# Binder design against a PilZ domain-containing protein from Bacillales

Target sequence: MAMNSNDASRNHIRLRFTEGVKAELRLISKDGQLLTPSTTTVLLLNLSQNGLCFLSGLQLPIQSNYLVEFRMTISNVQIMIRGRIVWNLKQDNQFAHGVLFECSNTLRSLIIGVMNQEILESQPQQKKIHYLYSRLLNTKRLYYSS

Starting binder sequence: SRREFLRRLREALDQLPPSMSDAERAARLRAVVPGSPNPDLKGRLETALDNGDVDIAIDIADFYLDQN

Backbone model:
């Protein structure tokens, strides 16, 4: 395949969370059964349509025997998504993990929309355009200040 | 030095244009790996590259640079 100026994989942005975003993590078997009795809070460091990176005090192995599931709220939208850990790295007294999502195209589109919304919230001039876009998509946002 | 390695790693990542093949991207990134002052990072990068997972290797490197 000849490389175009806009390769689809290279058009994807990665949203970085400077202070991190808390997410609830749980382990799910490949057939969908919950493997842990409760969730564990982890810190998300970045997000793209294809995956995320998180910090945890627990080192989760790179393997295909189970999925990790995250519940997080970004730009006042709750997202629940599953993926596989594809790398980890020791970071001081914690472990960073890279996750590749296993999700429908519908959920990928939602993630793209939420990422664009979060980017616009960090750029005041873009906030007005984002508000109109959110209204047209019938999305209620709670991030508007007092 | 650690600072010199970070500079070389950033430089290598910046020189991976969209038109470059995965094999060439892997080769350029692999050239920087021996200079890593962090054995865990070195091992993860080598494993990803040895598995042919160049995008994973780039993700690891980019994360490391972001965190310094």
């Amino acid at each position: 395949m000849a490389m175009n100026s806009n390769d689809a994989s290279r058009n994807h942005i990665r949203l970085r969370f400077t202070e991190g975003v808390k997410a609830e993590l749980r382990l799910i078997s490949k057939d969908g059964q919950l493997l842990t009795p409760s969730t564990t809070t982890v810190l998300l460091l970045n997000l793209s349509q294809n995956g995320l990176c998180f910090l945890s005090g627990l080192q989760l192995p790179i393997q295909s025997n189970y999925l990790v599931e995250f519940r997080m709220t970004i730009s006042n939208v709750q997202i629940m998504i599953r993926g596989r850990i594809v790398w980890n790295l020791k970071q001081d007294n914690q472990f960073a993990h890279g996750v590749l999502f296993e999700c429908s195209n519908t959920l990928r589109s939602l993630i793209i929309g939420v990422m664009n919304q979060e980017i616009l919230e960090s750029q005041p001039q873009q906030k007005k355009i984002h508000y109109l876009y959110s209204r047209l998509l019938n999305t209620k946002r709670l991030y508007y200040s007092s | 030095s650690r600072r010199e390695f970070l500079r070389r790693l950033r430089e290598a990542l910046d020189q991976l244009p969209p038109s470059m093949s995965d094999a060439e991207r892997a080769a350029r990134l692999r050239a920087v790996v021996p200079g890593s002052p962090n054995p865990d990072l070195k091992g993860r990068l080598e494993t990803a590259l040895d598995n042919g997972d160049v995008d994973i290797a780039i993700d690891i490197a980019d994360f490391y640079l972001d965190q310094n």

All structures and binding effects described here are computed, not measured.

## Trial 1. Binder position 63

Changing phenylalanine 63 to arginine makes predicted binding much weaker than in the starting design, which remains the template. From binder helix 4, Phe63 packs against target Leu45, Cys53, Trp87, Leu89, Gln91 and Ala96. The variant has no reliable pose, plausibly because this largely nonpolar strand surface cannot accommodate a long, charged side chain.

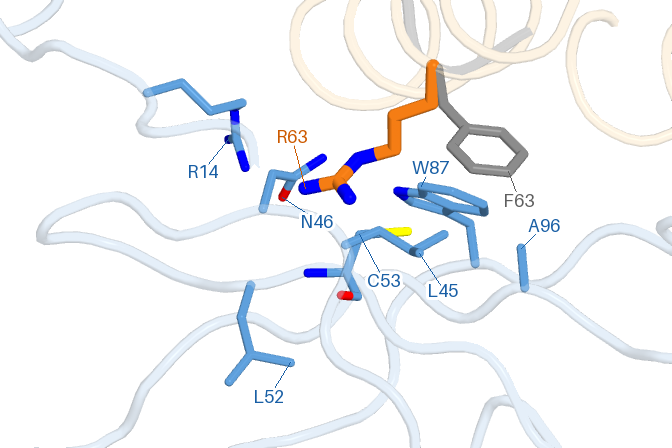
Phenylalanine 63 (gray) to arginine (orange), overlaid on the template pose, with target residues including Leu45, Cys53 and Trp87 in blue. Each close-up shows one of several predicted models, with close polar atoms joined by dashes; a bond that most other predictions lack is treated as absent in the text.

## Trial 2. Binder position 56

The edit of isoleucine 56 to methionine is predicted to be strongly deleterious. Ile56, in helix 4, rests on target Val86 and Trp87, whereas the variant cannot be placed with confidence. Both side chains are hydrophobic, so isoleucine's compact, branched shape may be what matters.

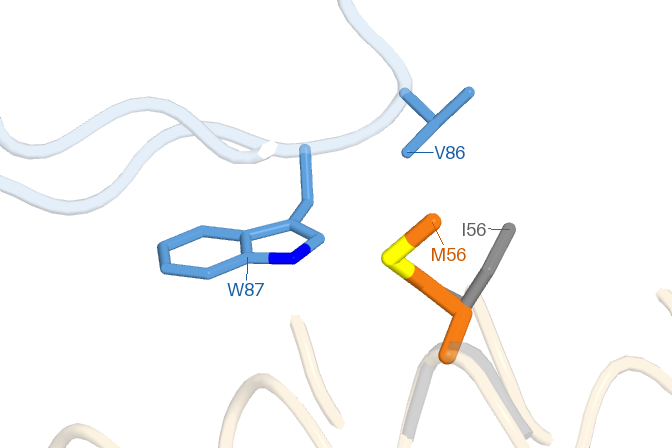
Isoleucine 56 to methionine, overlaid on the template pose beside target Val86 and Trp87.

## Trial 3. Binder positions 25 and 63

With arginine 25 to aspartate and phenylalanine 63 to leucine, the binder is far less likely to bind, by the model. Arg25, in helix 2, has no stable target contact, while Phe63 is extensively packed. No dependable pose emerges, and the charge reversal cannot be separated here from the loss of the ring.

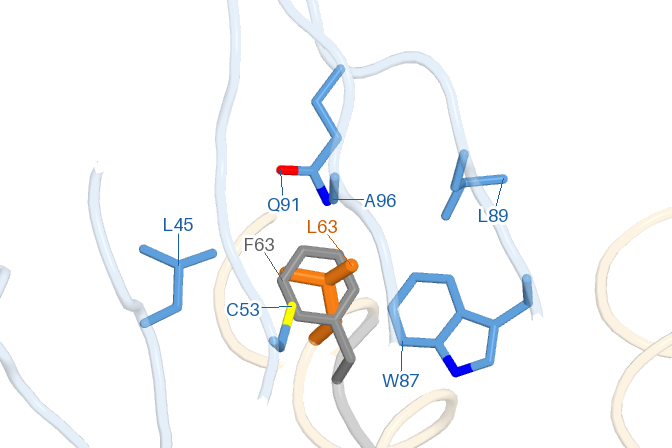
Phenylalanine 63 to leucine, with target Leu45, Cys53, Trp87 and Leu89.

## Trial 4. Binder position 55

Changing aspartate 55 to alanine is predicted to be beneficial, and this variant becomes the template. Neither side chain at this helix 4 position touches the target persistently. The pose shifts, however, and binder Asp59 gains packing and a hydrogen bond with target Trp87, suggesting an indirect benefit.

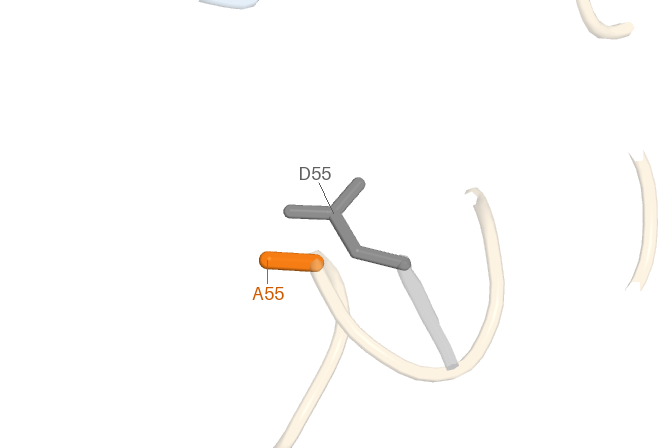
Aspartate 55 to alanine, with no target residue near enough to be drawn.

## Trial 5. Binder positions 59 and 60

Together, aspartate 59 to glutamate and isoleucine 60 to threonine are far inferior by the score. Both template residues lie in helix 4 and contact target Trp87, and Asp59 also forms a salt bridge with target Arg14. The variant's placement is uncertain. Either the longer acid or the smaller, more polar threonine could be responsible.

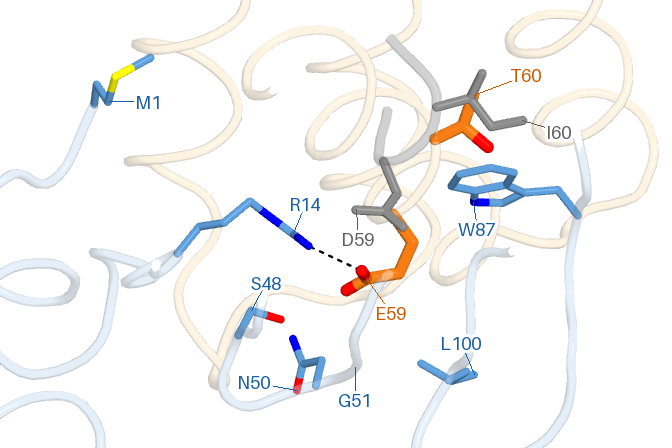
Aspartate 59 to glutamate and isoleucine 60 to threonine, with target residues including Arg14 and Trp87.

## Trial 6. Binder positions 25 and 44

The variant combining arginine 25 to lysine and arginine 44 to lysine is predicted to bind more tightly, and becomes the template. In a shifted pose, Lys44 in helix 3 keeps the hydrogen bonds to target Asn88, including its backbone, but gives up packing on Asn88 and Leu89. Lys25 lacks the salt bridge that Arg25 made to target Asp7 in the preceding template. These losses do not explain the gain, and neither edit can be credited alone.

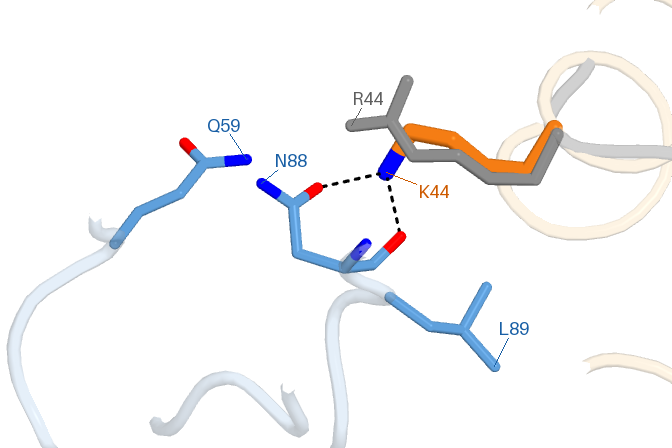
Arginine 44 to lysine, with target Gln59, Asn88 and Leu89.

## Trial 7. Binder position 66

Predicted binding is much weaker after changing aspartate 66 to methionine. Asp66, near the end of helix 4, packs against target Arg16 and forms a salt bridge with it. Methionine cannot pair with that charge, which may explain why no convincing pose is found.

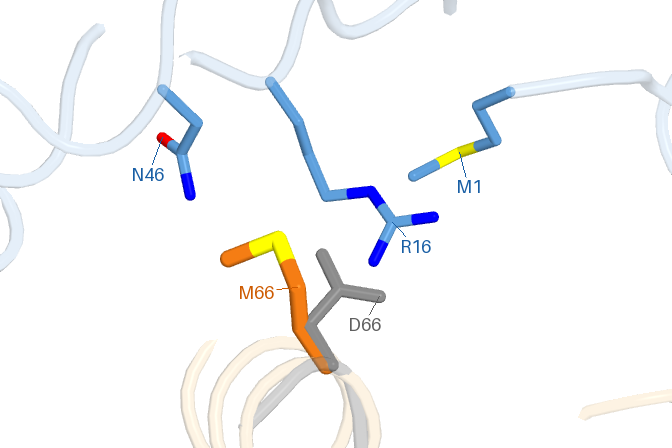
Aspartate 66 to methionine, overlaid on the template pose near target Arg16 and Asn46.

## Trial 8. Binder position 66

Aspartate 66 to glutamine is also predicted to be strongly deleterious. Gln66 still lies against target Arg16 but forms no salt bridge. As the pose moves, binder Asp62 switches its salt bridge from target Arg10 to Arg16, apparently without compensating. Polarity alone seems a poor substitute for negative charge at position 66.

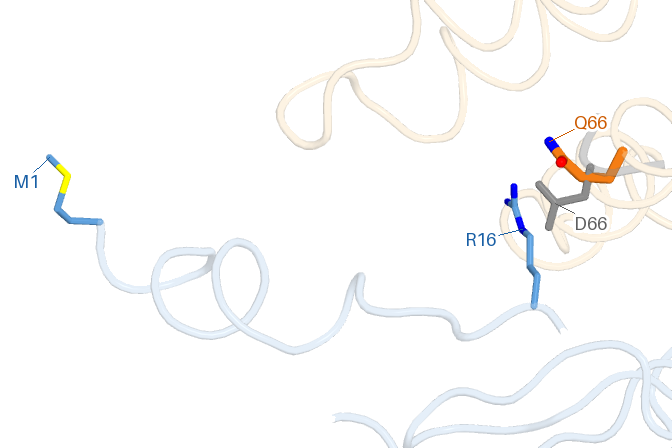
Aspartate 66 to glutamine, with target Met1 and Arg16.

## Trial 9. Binder position 59

Changing aspartate 59 to isoleucine leaves the binder far less likely to bind, by the model. Asp59 pairs with target Arg14 and packs on Trp87; with isoleucine, the complex has no reliable arrangement. A hydrocarbon might suit the tryptophan, but offers the arginine no countercharge.

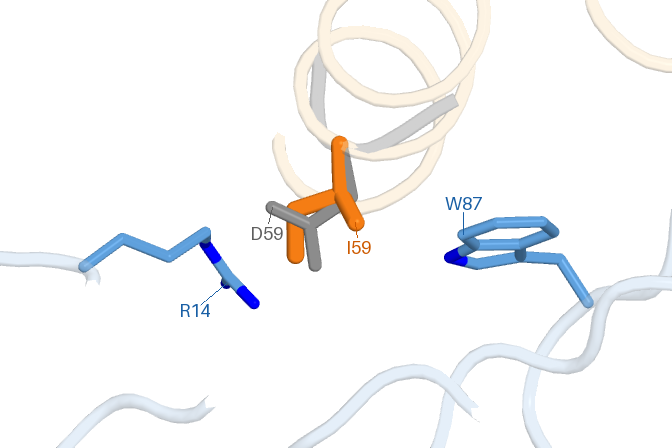
Aspartate 59 to isoleucine, overlaid on the template pose beside target Arg14 and Trp87.

## Trial 10. Binder positions 16 and 44

The pairing of leucine 16 to glutamine with lysine 44 to glutamine is inferior by the score. Binder loop residue 16 makes no lasting target contact in either form. Gln44 keeps the hydrogen bond to the target Asn88 backbone and packs on Leu89, but loses the other bond to Asn88. The pose shifts, and binder Ile56 leaves target Trp87. These losses may contribute, though neither edit is isolated.

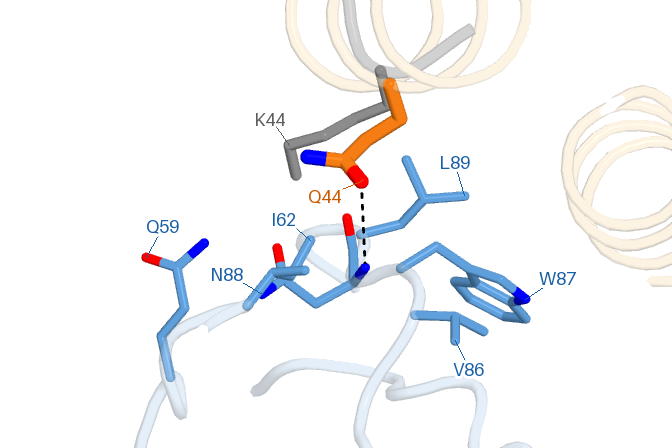
Lysine 44 to glutamine, with target residues including Trp87, Asn88 and Leu89.

## Trial 11. Binder positions 16 and 59

With leucine 16 to tyrosine and aspartate 59 to phenylalanine, the binder is predicted to bind much more weakly. No trustworthy pose results. Leu16 has no stable target contact to lose, whereas removing Asp59 forfeits the salt bridge to target Arg14. That loss is consistent with trial 9, although the tyrosine may contribute.

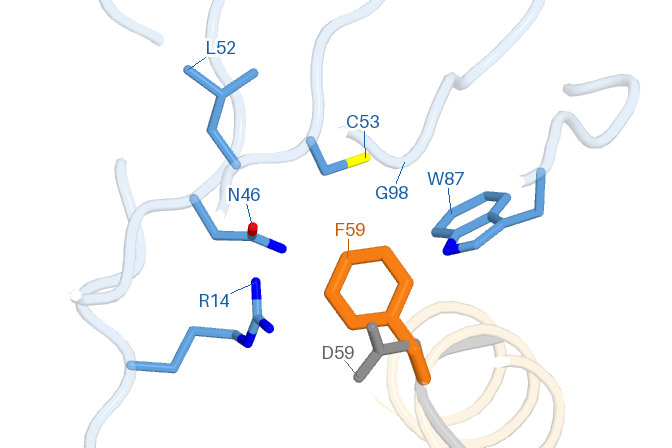
Aspartate 59 to phenylalanine, overlaid on the template pose near target Arg14, Cys53 and Trp87.

## Trial 12. Binder position 41

Leucine 41 to valine is far inferior by the score. Both side chains pack from helix 3 onto target Leu89, but the pose changes and neighbouring binder Asp40 loses its own packing there. Valine is shorter and less favorable in helices, so it may support this part of the interface poorly.

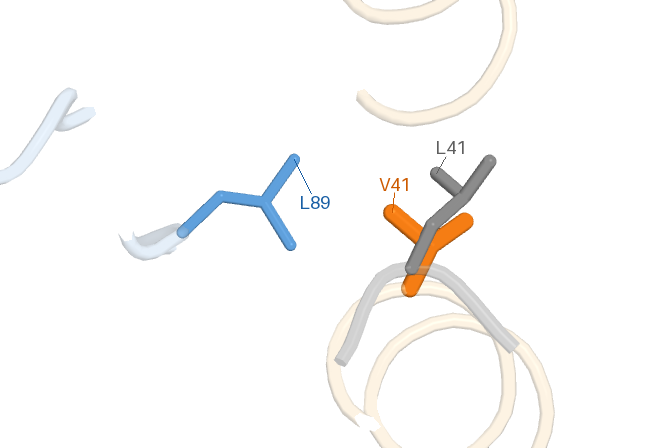
Leucine 41 to valine, beside target Leu89.

## Trial 13. Binder positions 44 and 66

Combining lysine 44 to glutamine with aspartate 66 to tryptophan makes predicted binding weaker. Gln44 packs on target Trp87 and Leu89 but hydrogen-bonds only to the backbone of Asn88. Trp66 lies against target Arg16 and Leu45, without a salt bridge. In the altered pose, binder Asp40 leaves target Leu89, and binder Asp62 trades target Arg10 for Arg16. The added packing may only partly offset the lost interactions.

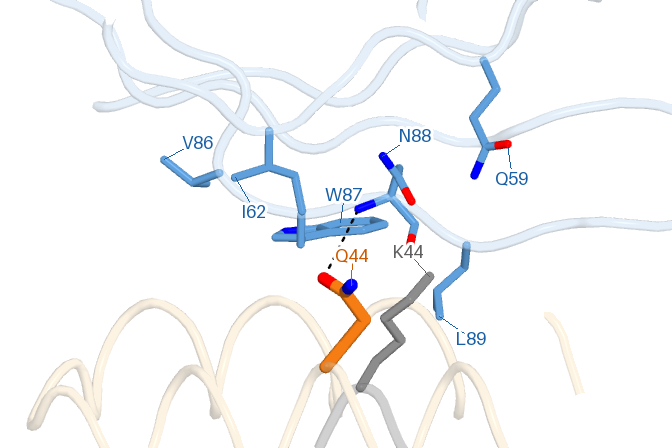
Lysine 44 to glutamine, with target residues including Val86, Trp87, Asn88 and Leu89.

## Trial 14. Binder position 63

On its own, phenylalanine 63 to leucine is predicted to be neutral, so the template stands. Leu63 retains target Leu45, Cys53 and Trp87 but no longer reaches Leu89, Gln91 or Ala96. The pose adjusts, with possibly offsetting changes: binder Tyr64 meets target Leu89 as Asp40 leaves it, and binder Asp62 pairs with target Arg16 as Asp66 stops packing there. This casts suspicion on the position 25 edit in trial 3, although the templates differ.

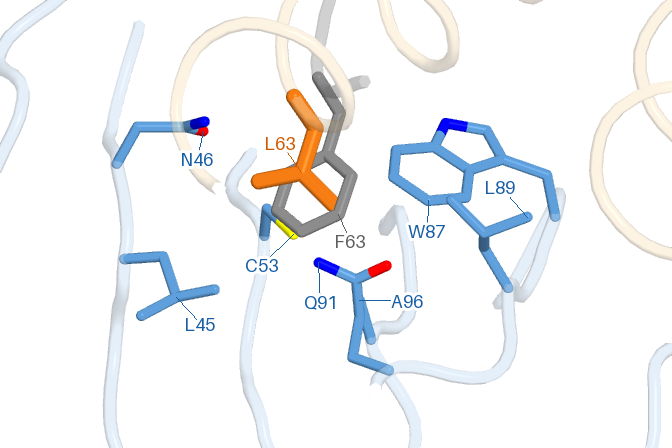
Phenylalanine 63 to leucine, with target residues including Leu45, Cys53, Trp87 and Gln91.

## Trial 15. Binder positions 18 and 67

Proline 18 to tyrosine, together with glutamine 67 to aspartate, is predicted to be strongly deleterious. Unlike the proline, loop residue Tyr18 packs on target Ala8 and Ser9. In helix 4, Asp67 hydrogen-bonds to target Gln91, which Gln67 only grazes. The shifted pose also adds a backbone hydrogen bond between binder Asp66 and target Arg16. These added contacts leave the decline unexplained.

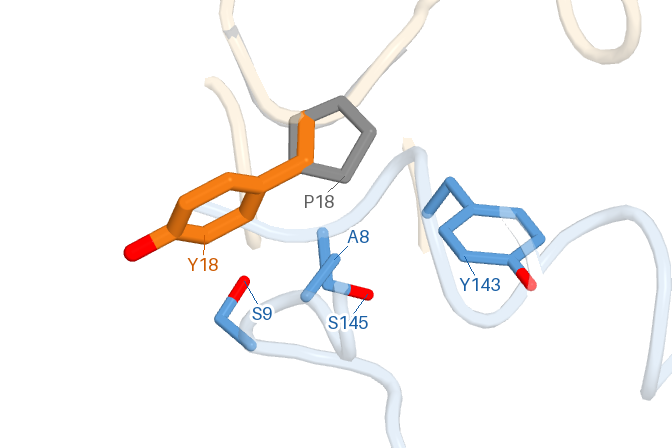
Proline 18 to tyrosine near target Ala8 and Ser9, with the template binder overlaid on the new pose.

## Trial 16. Binder position 63

After changing phenylalanine 63 to histidine, the binder is more likely to bind, by the model, and this variant becomes the template. In a shifted pose, His63 keeps packing on target Trp87 and Ala96, relinquishes Leu45, Cys53 and Leu89, and hydrogen-bonds to Gln91. Its small polar ring plausibly suits a site where nonpolar surface borders an amide.

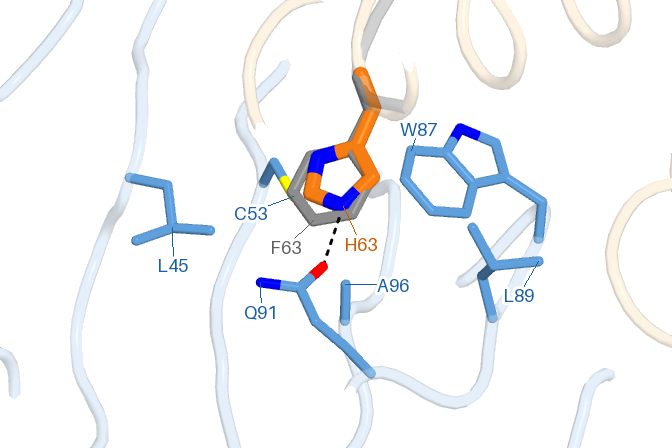
Phenylalanine 63 to histidine near target Trp87, Gln91 and Ala96, with the preceding template overlaid on the new pose.

## Trial 17. Binder positions 36 and 40

With serine 36 to leucine and aspartate 40 to glutamate, predicted binding is much weaker. Binder loop residue 36 has no persistent target contact either way. Glu40, in helix 3, preserves the packing on target Leu89 and the hydrogen bond to the Lys90 backbone, and adds packing on Lys90. However, the pose shifts and binder Leu41 loses target Leu89. The longer acid may displace the helix, but the loop edit could also matter.

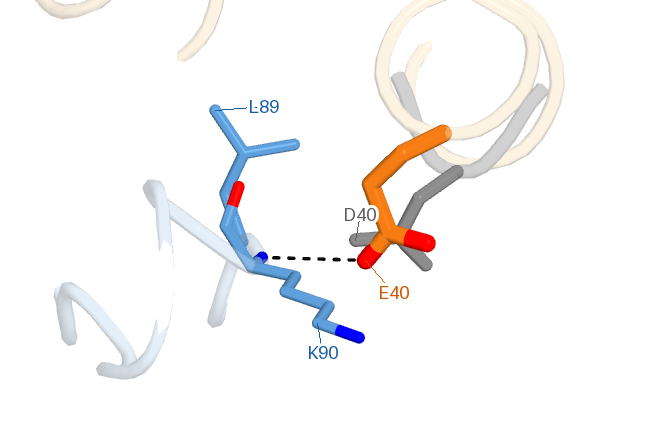
Aspartate 40 to glutamate, with target Leu89 and Lys90.

## The final design and what the target favors

The best design comes from trial 16 and carries Lys25, Lys44, Ala55 and His63. It is far superior to the start by the score, and its interface is modelled with confidence.

Final binder sequence: SRREFLRRLREALDQLPPSMSDAEKAARLRAVVPGSPNPDLKGKLETALDNGDVAIAIDIADHYLDQN

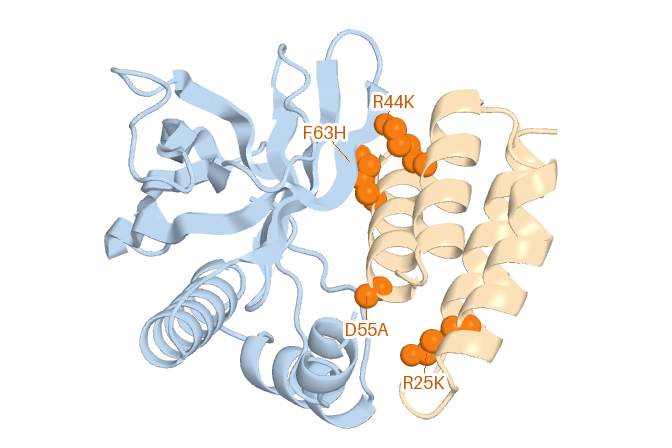
The final complex, with the target pale blue, the binder pale orange and side chains that differ from the start as orange spheres.

The predictions favor a binder whose helices 3 and 4 cover the target strand from Val86 to Gln91. In helix 3, Asp40 bonds to the target Lys90 backbone, Leu41 packs on Leu89, and Lys44 hydrogen-bonds to Asn88. In helix 4, the branched hydrophobic Ile56 and Ile60 rest on target Trp87, while Asp59 and Asp66 pair with target loop residues Arg14 and Arg16. Position 63 needs to pack on target Trp87, and does best with histidine, which joins Gln67 in hydrogen-bonding to target Gln91. Away from direct contact, alanine is preferred to aspartate at 55.

The predictions disfavor arginine at binder position 63, loss of the acid at 59 or 66, methionine at 56 and valine at 41. Glutamate at 40 or 59 and glutamine at 44 are also suspect, though they appear only in paired edits. Neither chemical similarity nor additional contacts ensures stronger predicted binding to this target.